# Mutating a nanobody against a GNAT acetyltransferase

The target is a GNAT superfamily N-acetyltransferase from Hyphomicrobiales.

Target sequence: MAYEISDLKTQPHFLDDAADRVWNTWWRQDGHELDFIKGLFQENLTAETTPVALIAHEGSAFLGTVSLIDSDMEARPQYTPWVAALWVDEQQRSHGIGGALLKAAAQQARDLNFSEVYLCAEADKHDYYAARGWLLIEENIDGLNIYRQSL

Starting nanobody, numbered sequentially rather than by an antibody scheme: DVQLVESGGGLVQPGGSLRLSCAASGRTSGLKALGWFRQAPGKEREFIGAIILSTGTAYYALSEKGRFTISRDNSKNTLYLQMNSLRPEDTAVYYCAALRSGSDTTHKYSYWGQGTLVTVSS

Every structure and binding outcome here is a computed prediction, not a measurement.

## The CDR loops and the target helix around Phe36

The first mutant pairs Ile52Phe in CDR2 with Ser101Arg in CDR3. The binder's Ile52 rests against target Phe36, Gly39 and Leu40, while Ser101 hydrogen-bonds to target Glu43. Does binding survive these mutations intact?

Prediction: No, it weakens. Phe52 touches the same residues as isoleucine, while Arg101 only grazes target Glu43 and Asp70. The lost hydrogen bond may matter, since no salt bridge replaces it. The starting design remains the running best.

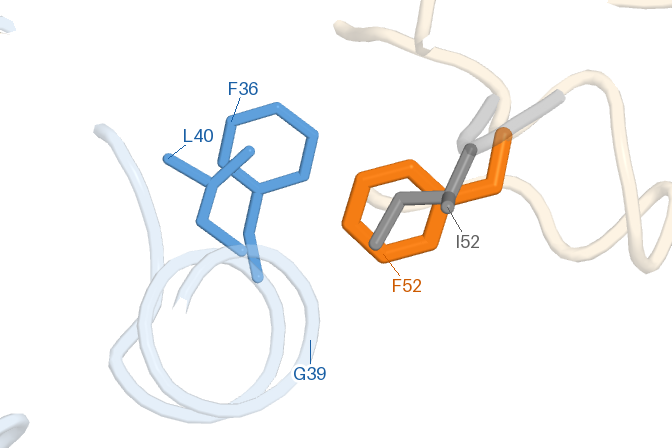
Ile52Phe beside target Phe36, Gly39 and Leu40, with the old side chain gray, the new one orange and target residues blue. Throughout, dashed lines are the polar contacts of just the one model drawn; only those that persist from model to model count as bonds in the text.

Next come Asp104Tyr and Thr105Val in CDR3. Asp104 lies against target Phe41, and Thr105 just brushes target Val22 and Trp27. Is binding lower or higher after these mutations?

Prediction: Neither; it is essentially the same. Tyr104 meets target Leu40 and Phe41 and hydrogen-bonds to Asn44, while Val105 settles among target Phe41, Ser67, Ile69 and Ala85. The contacts do not explain why the added packing brings no gain, and neither mutation is kept.

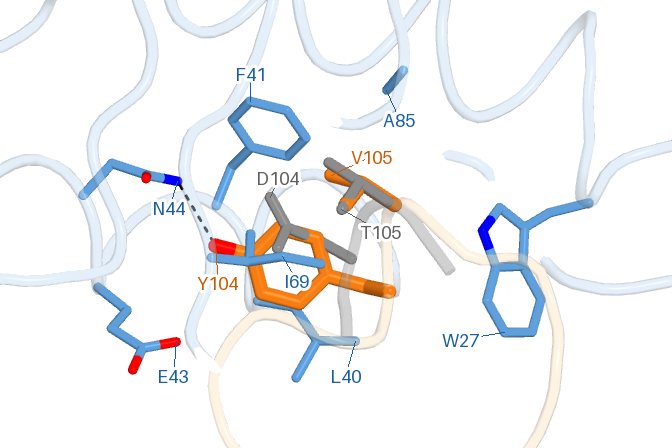
Asp104Tyr and Thr105Val near target Trp27, Leu40, Phe41, Asn44, Ile69 and Ala85.

Ile52Val shortens the side chain lying across target Phe36, Gly39 and Leu40. It comes with Tyr109Met, which replaces a CDR3 residue hydrogen-bonded to target His32. How does this pair affect the bound state?

Prediction: It is strongly destabilised. Val52 reaches only target Phe36, and Met109 finds no lasting partner. The nanobody shifts, and its framework residues Tyr60 and Leu62 lose their backbone hydrogen bonds to target Glu33 and Gly31. Either original side chain may help hold the binder in place.

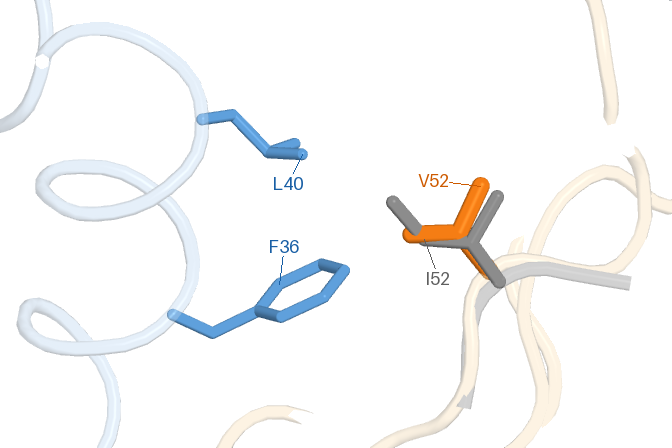
Ile52Val with target Phe36 and Leu40, the old binder superimposed on the new pose.

Another mutant of the starting design combines Lys32Arg in CDR1 with Tyr59Phe in CDR2. Lys32 touches target Leu40 and forms a salt bridge with Glu43, while Tyr59 lies over target Glu33, Asp35 and Phe36. Does binding come through intact?

Prediction: No, it weakens. Arg32 keeps the salt bridge and adds a hydrogen bond to the backbone of target Leu40, and Phe59 keeps tyrosine's neighbours. However, the binder's Tyr60 loses its backbone bond to target Glu33, a possible cost of these conservative swaps.

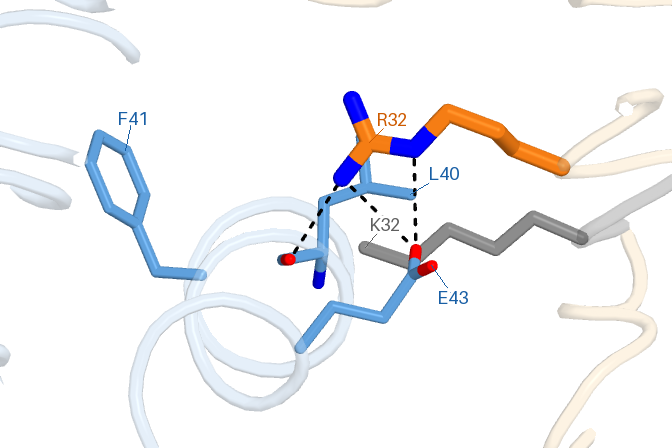
Lys32Arg beside target Leu40, Phe41 and Glu43.

Tyr59His puts a smaller ring over target Glu33, Asp35 and Phe36, while His107Trp enlarges a CDR3 ring that leans on target Trp26 and Trp27. Is binding lower or higher afterwards?

Prediction: Lower. His59 hydrogen-bonds to target Glu33, but the binder's Tyr60 loses its own bond to that residue, and Trp107 only skims the two target tryptophans. The bigger ring may fit poorly there, though either mutation could be responsible.

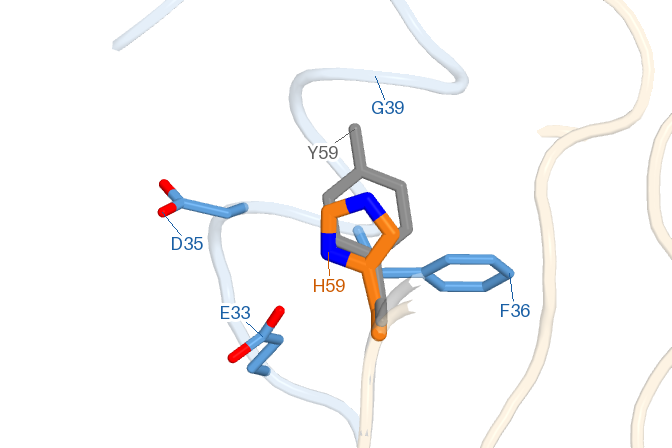
Tyr59His with target Glu33, Asp35, Phe36 and Gly39.

## CDR3 between target Trp27, Phe41 and Asp72

Still on the starting design, Leu99Gln and Ser103Val both alter CDR3. Leu99 sits against target Trp27, Phe36 and Leu40, whereas Ser103 has only a glancing contact with target Trp27. What happens to the bound state?

Prediction: It is stabilised, and this mutant becomes the running best. Gln99 gives up most of leucine's packing, but Val103 nestles against target Leu40 and Phe41 and makes a backbone hydrogen bond to Trp27. The binder's Arg27 and Arg100 also gain salt bridges with target Glu74. Covering a hydrophobic patch with valine plausibly helps, though the two mutations are not tested separately.

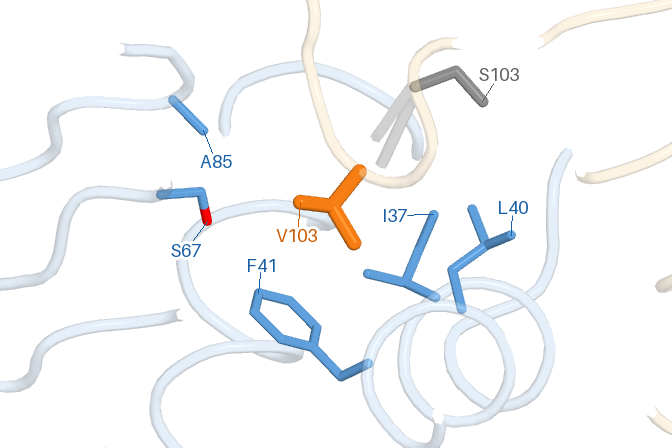
Ser103Val among target Ile37, Leu40, Phe41, Ser67 and Ala85, the old binder superimposed on the new pose.

On this new background come Gly102Tyr and Asp104Val. Gly102 lightly touches target Trp27 and Leu40. Asp104 now sits against target Ala84 and the like-charged Asp72, and hydrogen-bonds to the backbone of target Ala85. Does binding survive the pair intact?

Prediction: No, it weakens sharply. Tyr102 reaches target Leu40, Phe41, Ile69 and Asn44, while Val104 touches target Trp26 and Ala85 without the old hydrogen bond. The binder's Val103 loses target Leu40, and its Arg27 loses the salt bridge. A bulky ring in place of flexible glycine may rearrange the loop at its neighbours' expense.

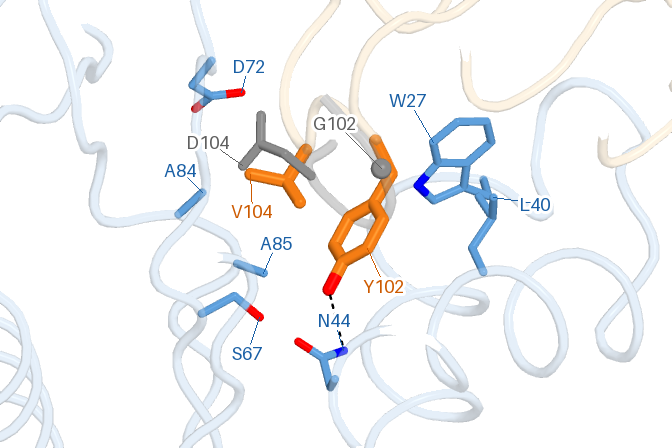
Gly102Tyr and Asp104Val near target Trp27, Leu40, Asn44, Asp72 and Ala85.

Asp104Ser changes the same aspartate beside target Asp72. Its companion, Tyr111Phe, removes the hydroxyl from a CDR3 residue that touches and hydrogen-bonds to target Glu74. Is binding lower or higher with these two?

Prediction: Higher, and both mutations join the running best. Ser104 hydrogen-bonds to target Asp72, Phe111 stays against target Glu74, and the binder's His107 gains a hydrogen bond to target Asp142. Exchanging charge repulsion for a hydrogen bond is a likely contributor. Valine also removes the charge, but its side chain cannot offer that bond.

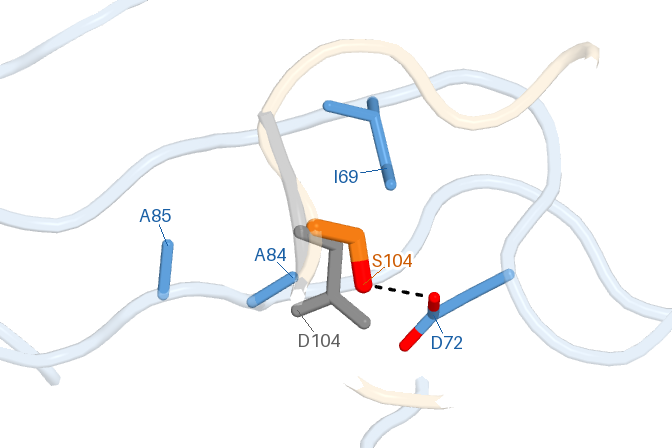
Asp104Ser with target Ile69, Asp72, Ala84 and Ala85.

## The target surface from His32 to Phe41

Tyr59Phe returns, this time with Val103Tyr. In the running best, Tyr59 contacts target Asp35 and Phe36, and Val103 contacts target Leu40 and Phe41. How does the bound state respond?

Prediction: It is essentially unaltered, so the running best stands. Phe59 packs much as tyrosine does. Tyr103 extends to target Val22, Ile37 and Ala85 and hydrogen-bonds to Asn44 and Ser67, but the binder's His107 lets go of target Asp142. The gains and losses may cancel.

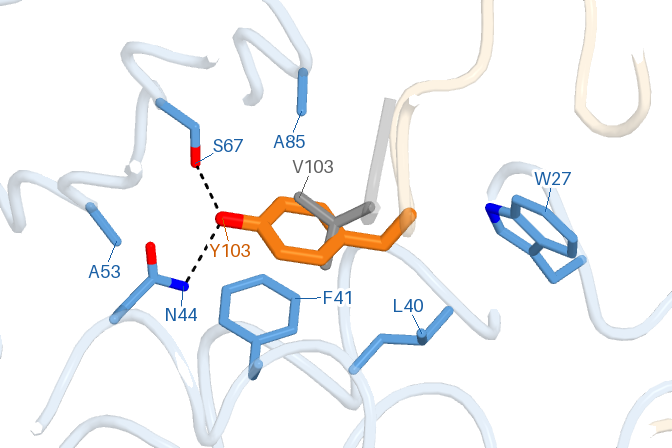
Val103Tyr among target Trp27, Leu40, Phe41, Asn44, Ser67 and Ala85.

Tyr59Trp enlarges the ring on target Asp35 and Phe36, while Tyr109Ile replaces the ring that rests on target His32 and hydrogen-bonds to it. Does binding hold up?

Prediction: No, it becomes much weaker. Trp59 bonds to the backbone of target Asp35, and Ile109 touches target His32 and Phe36 without a hydrogen bond. The nanobody moves, separating its Ala33 from target Phe36 and breaking the salt bridge from its Lys32 to target Glu43. Extra bulk at position 59 or the lost bond at 109 could drive the shift.

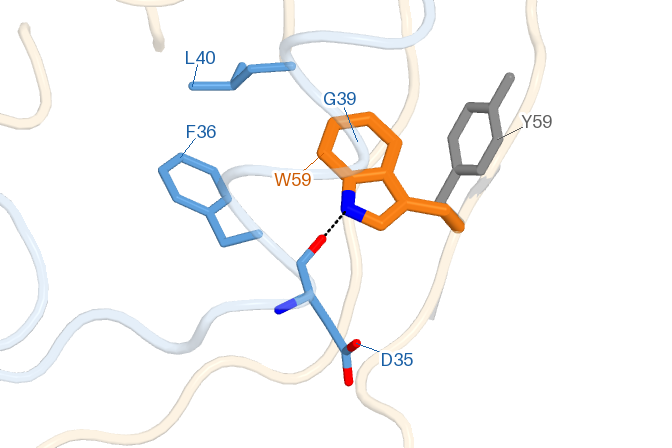
Tyr59Trp beside target Asp35, Phe36, Gly39 and Leu40, the old binder superimposed on the new pose.

Ser104Asn and Tyr109Leu each replace a hydrogen-bonding residue: Ser104 pairs with target Asp72, and Tyr109 with target His32. Is binding lower or higher in this mutant?

Prediction: Much lower. Asn104 makes only faint contacts, and Leu109 lies against target His32 and Phe36, so both hydrogen bonds disappear. The binder's Leu62 also loses its backbone bond to target Gly31. Methionine, isoleucine and leucine at 109 all accompany large predicted losses, suggesting that hydrophobicity cannot stand in for this tyrosine, although each comes with a second mutation.

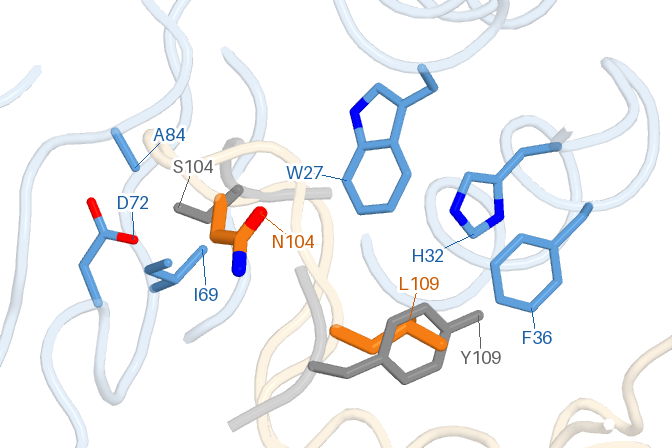
Ser104Asn and Tyr109Leu with target Trp27, His32, Phe36, Ile69, Asp72 and Ala84.

Val103Met lengthens the side chain on target Leu40 and Phe41, and Phe111Lys swaps the ring against target Glu74 for a positive charge. What is the impact on the bound state?

Prediction: It is destabilised. Met103 keeps valine's partners and adds target Ser67, but Lys111 makes no stable contact, despite the attraction lysine might have for glutamate. The binder's His107 also loses its hydrogen bond to target Asp142. Losing that bond and the ring's packing may outweigh methionine's extra reach.

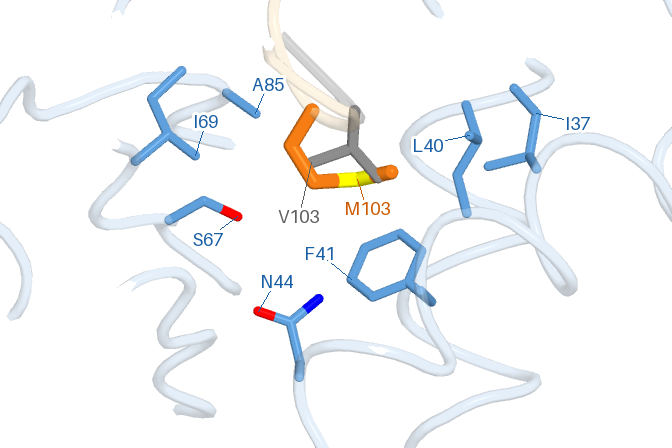
Val103Met among target Ile37, Leu40, Phe41, Ser67 and Ile69.

Val103Trp puts a large ring at the position facing target Leu40 and Phe41. Alongside it, Lys108Phe replaces a CDR3 lysine that lies on target Trp27, bonds to the backbone of Trp26 and forms a salt bridge with Asp30. Does binding survive intact?

Prediction: No, it weakens greatly. Both rings find hydrophobic company, Trp103 around target Val22, Phe41 and Ile69, and Phe108 around target Trp27, Phe36 and Ile37. Yet lysine's polar interactions vanish, and the binder's Leu62 leaves target Gly31. The added packing apparently cannot make up for them.

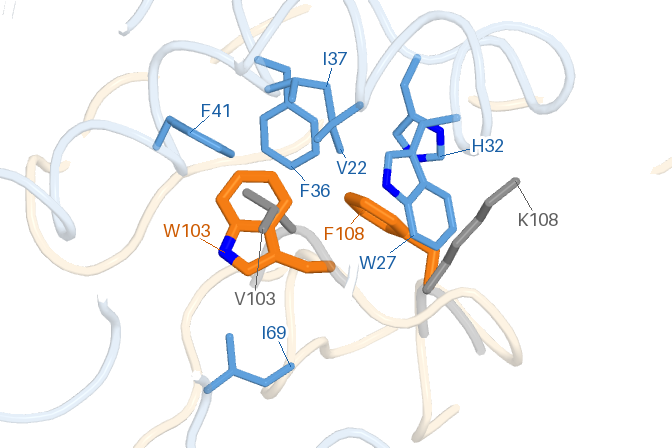
Val103Trp and Lys108Phe near target Val22, Trp27, His32, Phe36, Ile37, Phe41 and Ile69.

## The contacts at target Asp142 and Glu43

Thr105Pro and His107Arg both sit in CDR3. In the running best, Thr105 rests on target Trp26 and Trp27, while His107 touches target Met73 and hydrogen-bonds to Asp142. Is binding lower or higher after the exchange?

Prediction: Higher, making this mutant the running best. Arg107 forms a salt bridge with target Asp142 and hydrogen-bonds to its backbone. Pro105 fits against target Trp26 and Ala85, and the binder's Thr106 gains contact with target Asp72. Arginine's charge suits the acidic partner, and proline may stiffen the loop, so either or both could contribute.

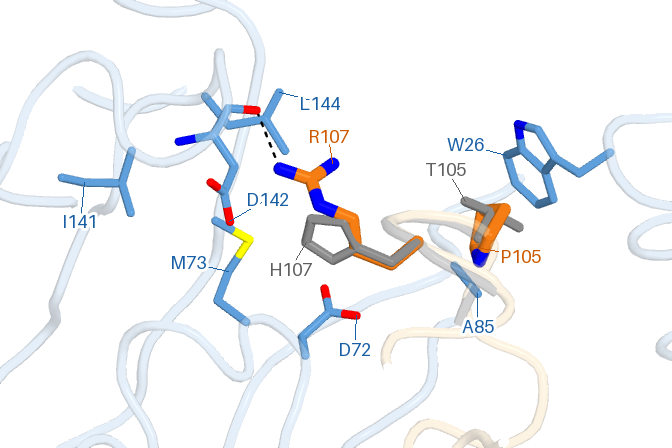
Thr105Pro and His107Arg with target Trp26, Asp72, Met73, Ala85 and Asp142.

Built on that design, Lys32Tyr replaces the CDR1 lysine that forms a salt bridge with target Glu43, and Ala50Ile enlarges a small CDR2 residue against target Phe36. How does the bound state fare?

Prediction: It is strongly destabilised, and neither mutation is kept. Tyr32 lies along the target helix and bonds to the backbones of Gly39 and Leu40, but the salt bridge is gone. Ile50 still touches target Phe36, while the binder's Ile52 loses target Gly39 and Leu40. The larger side chains may be crowding Ile52 out.

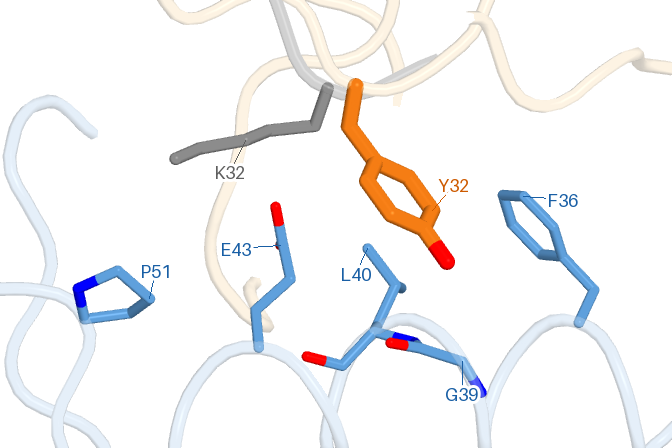
Lys32Tyr beside target Phe36, Gly39, Leu40, Glu43 and Pro51.

## The whole interface

The best design overall carries Leu99Gln, Ser103Val, Asp104Ser, Thr105Pro, His107Arg and Tyr111Phe, all in CDR3. It is predicted to bind far better than the starting nanobody, and its interface is modelled with confidence.

Final sequence: DVQLVESGGGLVQPGGSLRLSCAASGRTSGLKALGWFRQAPGKEREFIGAIILSTGTAYYALSEKGRFTISRDNSKNTLYLQMNSLRPEDTAVYYCAAQRSGVSPTRKYSFWGQGTLVTVSS

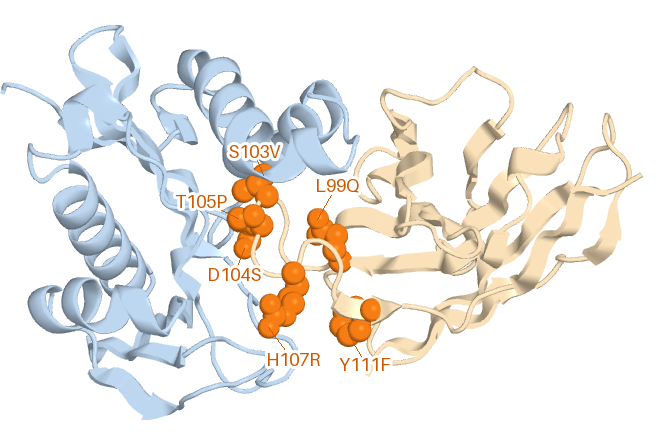
The whole final complex, with the target pale blue, the binder pale orange and the side chains that differ from the start as orange spheres.

What does this target want from a binder? Around target Phe36, the predictions favor the binder's existing arrangement of small Ala33 and Ala50, branched Ile52 and aromatic Tyr59, where phenylalanine is tolerated in one pairing. On either side, binder Lys32 supplies a positive charge for target Glu43, and the backbones of binder Tyr60 and Leu62 bond to target Glu33 and Gly31.

In CDR3, they favor a compact hydrophobic residue at 103 for target Leu40 and Phe41, a small hydrogen-bonding residue at 104 for target Asp72, and proline at 105 against target Trp26 and Ala85. Positive side chains at 100, 107 and 108 match target Glu74, Asp142 and Asp30, respectively. Tyrosine at 109 bonds to target His32, and an aromatic ring at 111 rests on target Glu74.

Because the mutations come in pairs, these preferences remain inferences. The predictions argue against replacing the binder's Tyr109, trading its salt-bridging lysines for aromatic rings, or adding bulk just to gain contacts. Larger side chains at 102 and 103 touch more of the target, yet none of those mutants is predicted to outperform the running best with glycine and valine there.